# Editing a nanobody against gamma-glutamylcyclotransferase

A phenylalanine on a helix of gamma-glutamylcyclotransferase from Patellogastropoda, the true limpets, marks the site studied here. Nonpolar side chains flank it, with charged and polar ones on nearby strands and loops. Every structure and binding outcome below is a computed prediction, and none has been measured.

Target sequence, possibly one domain of the protein: MGMFLYFSFGSNLLKERIRISNPSAVYQGIGQLKGYRFRYGLPKGMKDPLETRWRGSAATIEKDVSQSVWGTLWTLNDTDRPNLDRQEYTYTPIVVNVVDEKGKNCSCLTYQIKELEEGLALPSPQYKDVVLRGARQSKLPEEYIMFLESLPDNGFEGRVEVYEKVLKLLENNTP

Starting nanobody: EVQLVESGGGLVQAGGSLRLSCVASGIPDDEGPMAWYRQPPGNERDWVATILIGYYNLADSVKGRFTVSRDNAKNTLYLQMNSLEPEDTATYYCWDGENKIWGQGTLVTVSS

Predicted starting complex, target first:
């Protein structure tokens, strides 16, 4: 019967995306993770980003005392944790302190790629679009959204099956 | 007209430092993201760094060695390059994300 708080900064920023694998997730607002920076990356050992589900790198965070990561807060049941861990199998679960919209410190689960593959790893435009749609949907700070938008992508023009699934869900939710 | 002019390139020995500048002119209200890219000889243009008000990212290959910064009063983007390696040899380009324009580049050559 326990619940936990989850902080998302990647594709799970978008409600339609997180609910594919976590249909009971309950939105709690936005939060700021201080002392970290956002980046795209690949887990060590994954040498070809075009072989991934998203055809590119994915979001992660690194410690950096000068920056912040903005994201969304979600409540999940403890029984959902194994599904989330399986979805994020290339990530390491960590507990971080996130400041919510009211200035309250929240202890949150999040996921980090601890060991990154060296070299330039760019996200696909499709992955980046989902991140940006999620950021806009929850109204993350405008400067942060502009910054995320400015980061490069790999220009992949082919089919990304998970992205098509997200787009269908977005169409079904359009008024 | 809108222009980006890079400067500060040159020949430097491995382990040395250079500071690149990119001066933006003809751009009103230049508050958008700016970036550095580089093109090694015979290769494609690679992303190096992006900066926008309190947020920045650096490519892994330069993390810990390069610093990106911006002086909005001078409309100038900087790239401080320390501990240079021969693999850093490239033409370095400035990019303005708001206007989607490129500078003409400044050549950096790092000798062993």
């Amino acid at each position: 019967m326990g619940m936990f708080l989850y902080f998302s900064f990647g594709s799970n920023l978008l409600k339609e995306r997180i609910r594919i694998s976590n249909p009971s997730a309950v939105y709690q607002g936005i939060g700021q993770l201080k002392g970290y920076r956002f980046r795209y990356g690949l887990p060590k050992g994954m040498k070809d980003p075009l072989e991934t589900r998203w055809r590119g790198s994915a979001a992660t965070i690194e410690k950096d005392v000068s920056q912040s990561v903005w994201g969304t807060l979600w409540t999940l049941n403890d029984t959902d944790r194994p599904n989330l861990d399986r979805q994020e199998y290339t990530y390491t679960p960590i507990v971080v302190n996130v400041v919510d919209e009211k200035g309250k410190n929240c202890s949150c689960l999040t996921y980090q790629i601890k060991e990154l593959e060296e070299g330039l790893a760019l996200p696909s435009p499709q992955y980046k679009d989902v991140v940006l749609r999620g950021a806009r949907q929850s109204k993350l700070p405008e400067e942060y959204i502009m910054f995320l938008e400015s980061l490069p992508d790999n220009g992949f023009e082919g089919r990304v099956e998970v992205y098509e699934k997200v787009l269908k869900l977005l169409e079904n939710n359009t008024p | 007209e809108v222009q980006l002019v890079e400067s500060g390139g040159g020949l430097v020995q491995a382990g040395g430092s250079l500071r690149l500048s990119c001066v933006a002119s003809g751009i009103p209200d230049d508050e958008g993201p700016m970036a550095w890219y580089r093109q090694p000889p015979g290769n494609e243009r690679d992303w190096v760094a992006t900066i926008l008000i309190g947020y920045y990212n650096l490519a892994d290959s330069v993390k810990g060695r390069f610093t990106v910064s911006r002086d909005n009063a001078k409309n100038t983007l900087y790239l401080q390059m320390n501990s240079l390696e021969p693999e850093d040899t490239a033409t370095y380009y400035c990019w303005d994300g708001e206007n989607k324009i490129w500078g003409q580049g400044t050549l950096v050559t790092v000798s062993s």

Numbering runs sequentially along each chain and follows no antibody scheme. Each variant is built from, and compared with, the best design so far, called the parent.

## 1. Position 55

Changing Y to F at position 55, in the binder's CDR2, gives a variant that ranks worse. The parent's tyrosine hydrogen-bonds to target W70 and rests against target E143, Y144 and F147, the helix phenylalanine. The edit keeps the ring but removes the hydroxyl, which may explain why the variant cannot be placed reliably.

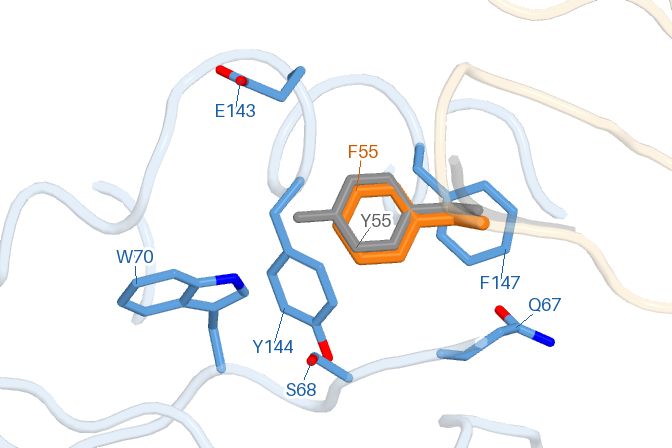
Y to F at position 55 near target W70, Y144 and F147, with the old side chain gray, the new one orange and target residues blue. Dashes in these pictures mark polar contacts in a single prediction; a bond that most other predictions lack is treated as absent in the text.

## 2. Position 50

With T to I at position 50, predicted affinity decreases sharply. This CDR2 threonine touches target F147 and L151. Isoleucine might seem to suit such nonpolar neighbors, but it is larger and may not fit. Its contacts are unknown because the modelled complex is uncertain.

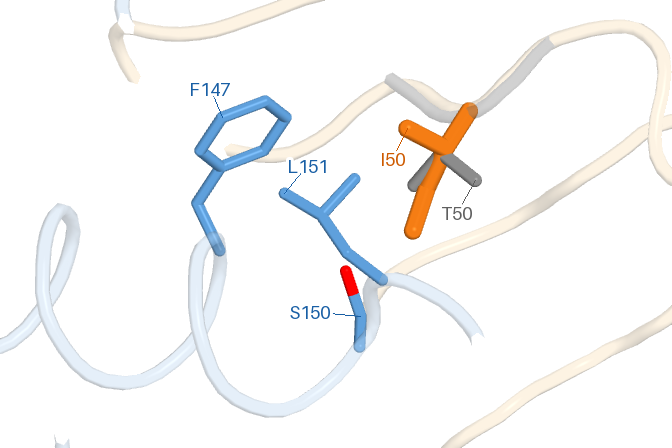
T to I at position 50, overlaid on the parent's pose near target F147 and L151.

## 3. Position 55

Y to R at position 55 is expected to make a much weaker binder. A flexible, charged chain replaces the ring that lay against target Y144 and F147. Although target E143 offers an opposite charge, no dependable pose emerges, suggesting that charge cannot substitute for aromatic packing.

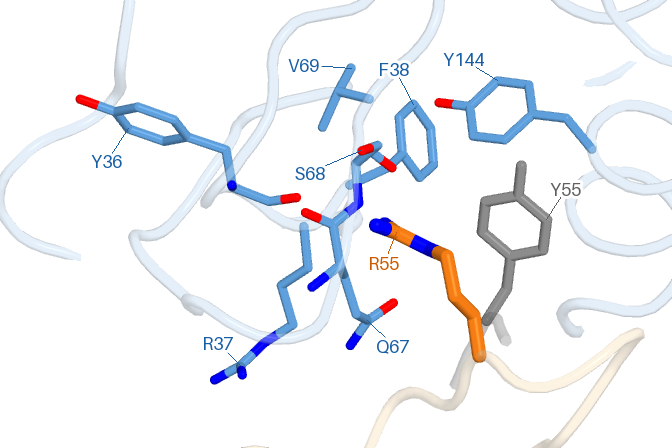
Y to R at position 55, overlaid on the parent's pose near target F38, Q67 and Y144.

## 4. Positions 50 and 95

Combining T to H at position 50 with W to N at position 95 ranks far worse, and the binding geometry is unresolved. Histidine could crowd target F147 and L151. The CDR3 tryptophan only grazed target S150, but may have supported the nanobody's own structure. Either edit could be responsible.

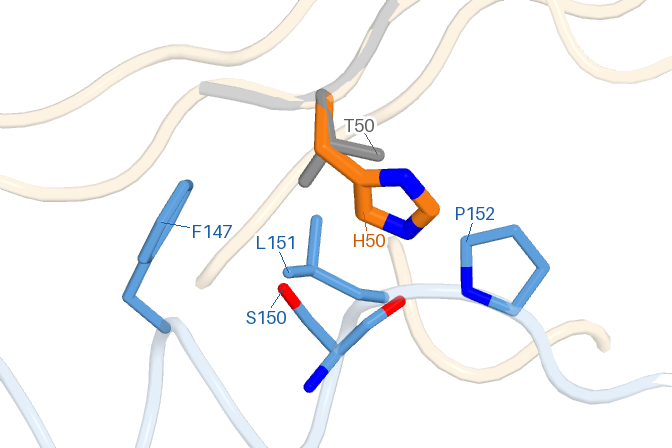
T to H at position 50, overlaid on the parent's pose near target F147 and L151.

## 5. Position 56

Y to T at position 56 brings a large decrease in predicted affinity. This CDR2 tyrosine hydrogen-bonds to target D64, lies along target Q67 and bonds to Q67 through the backbone. Threonine keeps a hydroxyl but probably lacks the reach to engage this loop, and the model finds no convincing placement.

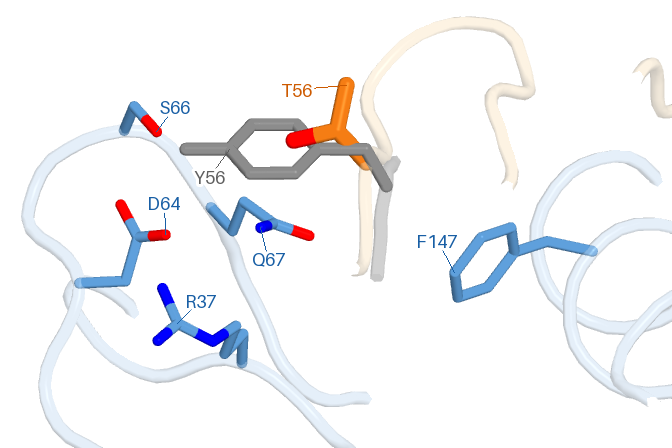
Y to T at position 56, overlaid on the parent's pose near target D64, S66 and Q67.

## 6. Position 55

The variant with Y to E at position 55 ranks far worse and has no trustworthy pose. Glutamate gives up the ring contacts with target Y144 and F147, and could repel target E143. Neither charge appears to suit this aromatic patch.

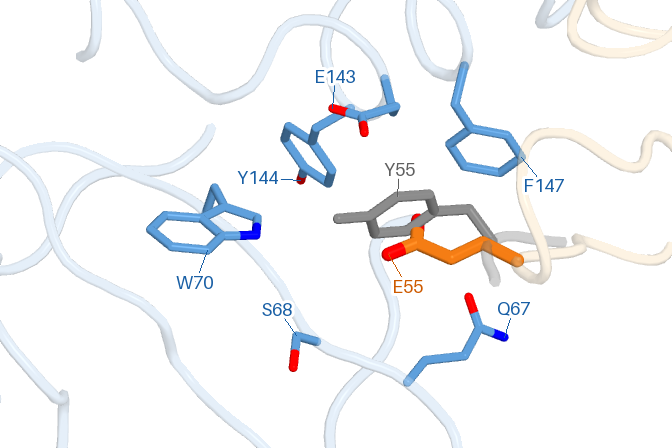
Y to E at position 55, overlaid on the parent's pose near target W70, E143 and F147.

## 7. Positions 50 and 55

T to K at position 50, together with Y to F at position 55, yields an expected binder much weaker than the parent, with an uncertain pose. The drop exceeds that of F55 alone, implicating lysine. A long, charged side chain is plausibly costly beside target F147 and L151.

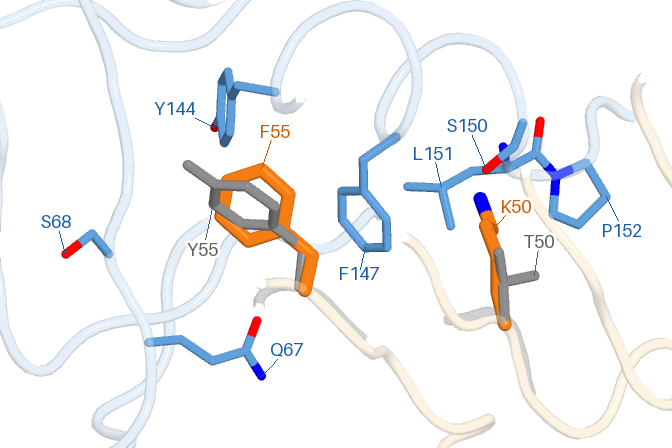
T to K at position 50 and Y to F at position 55, overlaid on the parent's pose near target Y144, F147 and L151.

## 8. Positions 52 and 56

Predicted affinity decreases steeply with L to I at position 52 and Y to F at position 56. The CDR2 leucine contacts target E143, M146 and F147, and isoleucine changes the shape offered to them. Phenylalanine lacks the hydroxyl for bonding to target D64. The complex is poorly defined, and the two effects cannot be separated.

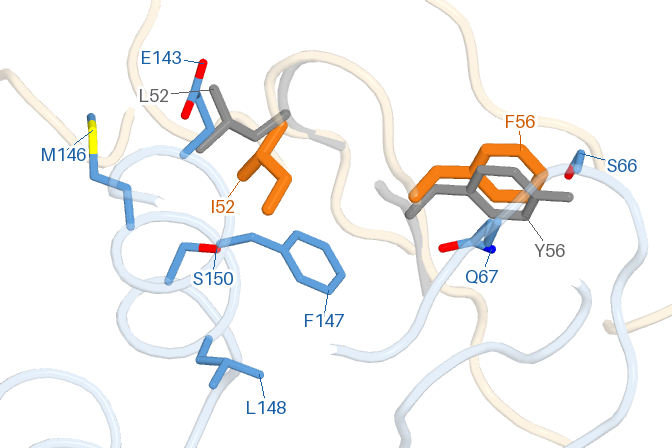
L to I at position 52 and Y to F at position 56, overlaid on the parent's pose near target Q67, M146 and F147.

## 9. Positions 50 and 52

Pairing T to V at position 50 with L to I at position 52 ranks far worse. Both original residues touch target F147, and both edits roughly preserve size. With no credible pose, contacts cannot explain the drop. The starting design remains the parent.

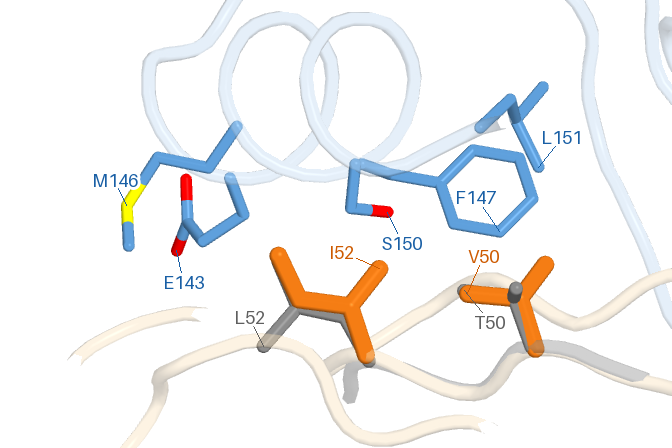
T to V at position 50 and L to I at position 52, overlaid on the parent's pose near target M146, F147 and L151.

## 10. Positions 55 and 97

With Y to F at position 55 and G to H at position 97, predicted affinity increases. F55 loses the hydrogen bond to target W70 but stays against target Y144 and F147. In CDR3, where glycine made no lasting contact, H97 hydrogen-bonds to target E149 and touches target S150. Binder P33 also gains contact with target M146.

Since F55 alone ranked worse, the histidine appears to drive the gain, perhaps by giving CDR3 a hold on the helix. Both edits carry forward.

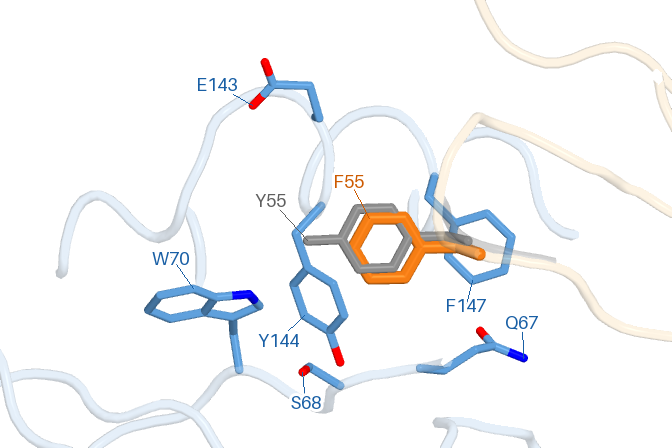
Y to F at position 55 near target W70, Y144 and F147.

## 11. Positions 52 and 57

L to V at position 52 plus N to L at position 57 is expected to give a stronger binder. V52 keeps target M146 and F147 but no longer reaches E143. Also in CDR2, L57 gives up asparagine's hydrogen bond to the backbone of target F38 while retaining target R39, F147 and L151. Binder Y56 switches its hydrogen bond from target D64 to S66.

Leucine may suit these largely nonpolar surroundings, though neither edit is tested alone. Both enter the parent.

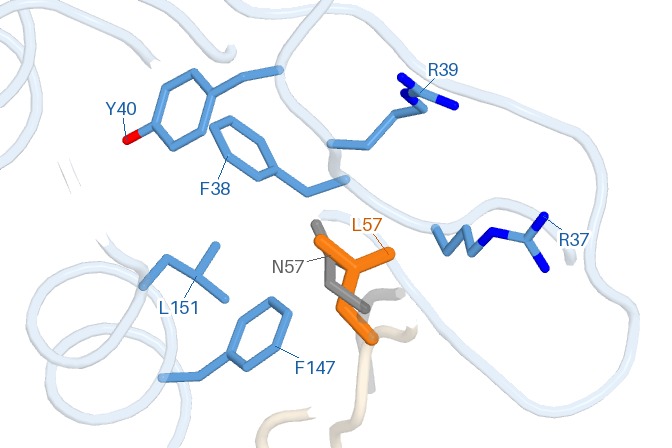
N to L at position 57 near target F38, R39, F147 and L151.

## 12. Positions 32 and 56

A variant carrying G to W at position 32 and Y to S at position 56 ranks far worse. The CDR1 tryptophan only brushes target M146, as glycine did. S56 retains the backbone hydrogen bond to target Q67, but loses the packing against it and the bond to target S66, and the nanobody shifts. Losing tyrosine is a plausible cause, although the added bulk of W32 may contribute.

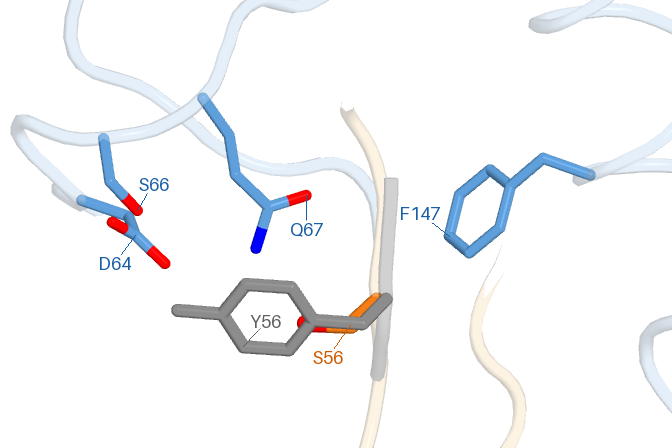
Y to S at position 56 near target D64, S66 and Q67.

## 13. Position 53

I to G at position 53 produces a large increase in predicted affinity. This CDR2 position makes only marginal contact with target E143 before and after, so contacts do not explain the gain. Glycine may let the loop adopt a more favorable shape. This variant becomes the parent.

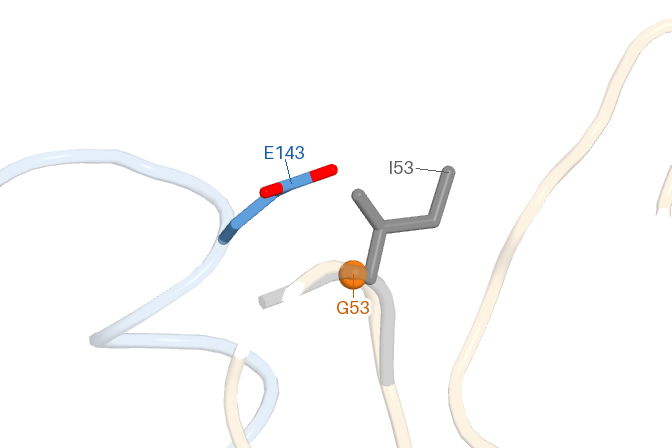
I to G at position 53 near target E143.

## 14. Positions 50 and 52

T to V at position 50 with V to L at position 52 ranks worse. V50 adds target F147 to the L151 contact that threonine has in this parent, and L52 regains target E143. However, binder L57 loses target F147. The edited residues may compete with it for room around that ring, so added contacts need not mean a better fit.

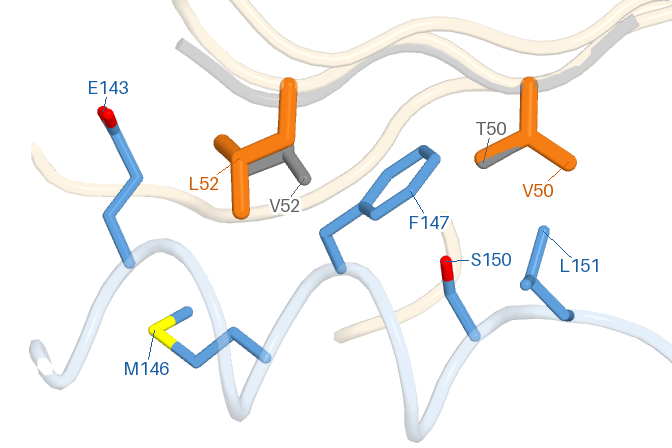
T to V at position 50 and V to L at position 52 near target M146, F147 and L151.

## 15. Positions 33 and 54

After P to V at position 33 and G to Q at position 54, predicted affinity decreases. In CDR1, valine keeps proline's contacts with target M146 and S150. In CDR2, glutamine only skims target Q67 and E143, as glycine did. Binder V52 loses target M146, perhaps because replacing proline or glycine alters a loop's shape. The parent is unchanged.

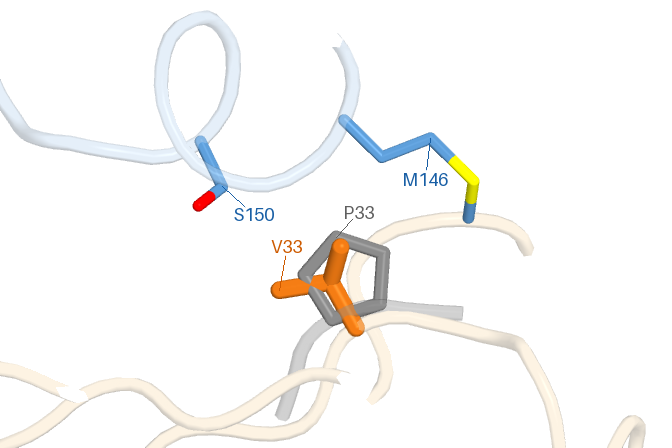
P to V at position 33 near target M146 and S150.

## What this target wants from a binder

The best design is variant 13, which carries V52, G53, F55, L57 and H97. It ranks far better than the start and has a confidently predicted interface.

Final sequence: EVQLVESGGGLVQAGGSLRLSCVASGIPDDEGPMAWYRQPPGNERDWVATIVGGFYLLADSVKGRFTVSRDNAKNTLYLQMNSLEPEDTATYYCWDHENKIWGQGTLVTVSS

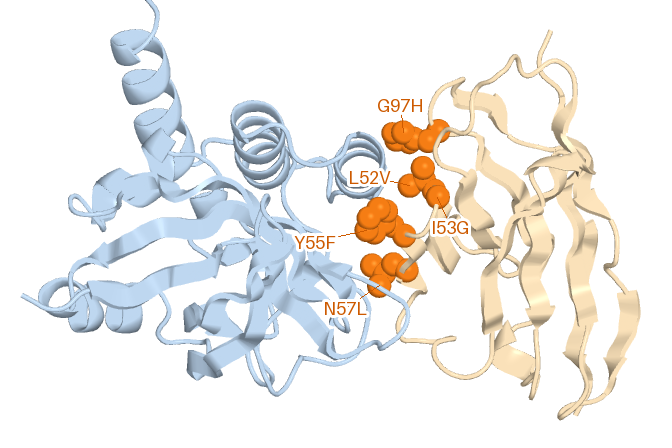
The final complex, with the target pale blue, the binder pale orange and side chains that differ from the start as orange spheres.

The predictions favor nonpolar side chains around target F147: binder V52 and L57, introduced together, and an aromatic ring at position 55. In the final model, F55 also meets target W70, E143 and Y144. They favor a small threonine at position 50 beside target L151, glycine at position 53, and tyrosine at position 56 to engage target S66 and Q67. Histidine at position 97 is also favored and still touches target S150, although its bond to E149 is absent from the final model.

Binder P33 rests against target M146 and S150. The framework contributes W47 against target L120 and P152, and salt bridges from D60 to target R39 and from K63 to target E62, none of them tested by an edit.

The predictions argue against larger residues at position 50, charges at position 55, short side chains at position 56, and replacing P33 and G54 together. Removing the hydroxyl at position 55 is disfavored on its own, and is retained only alongside H97.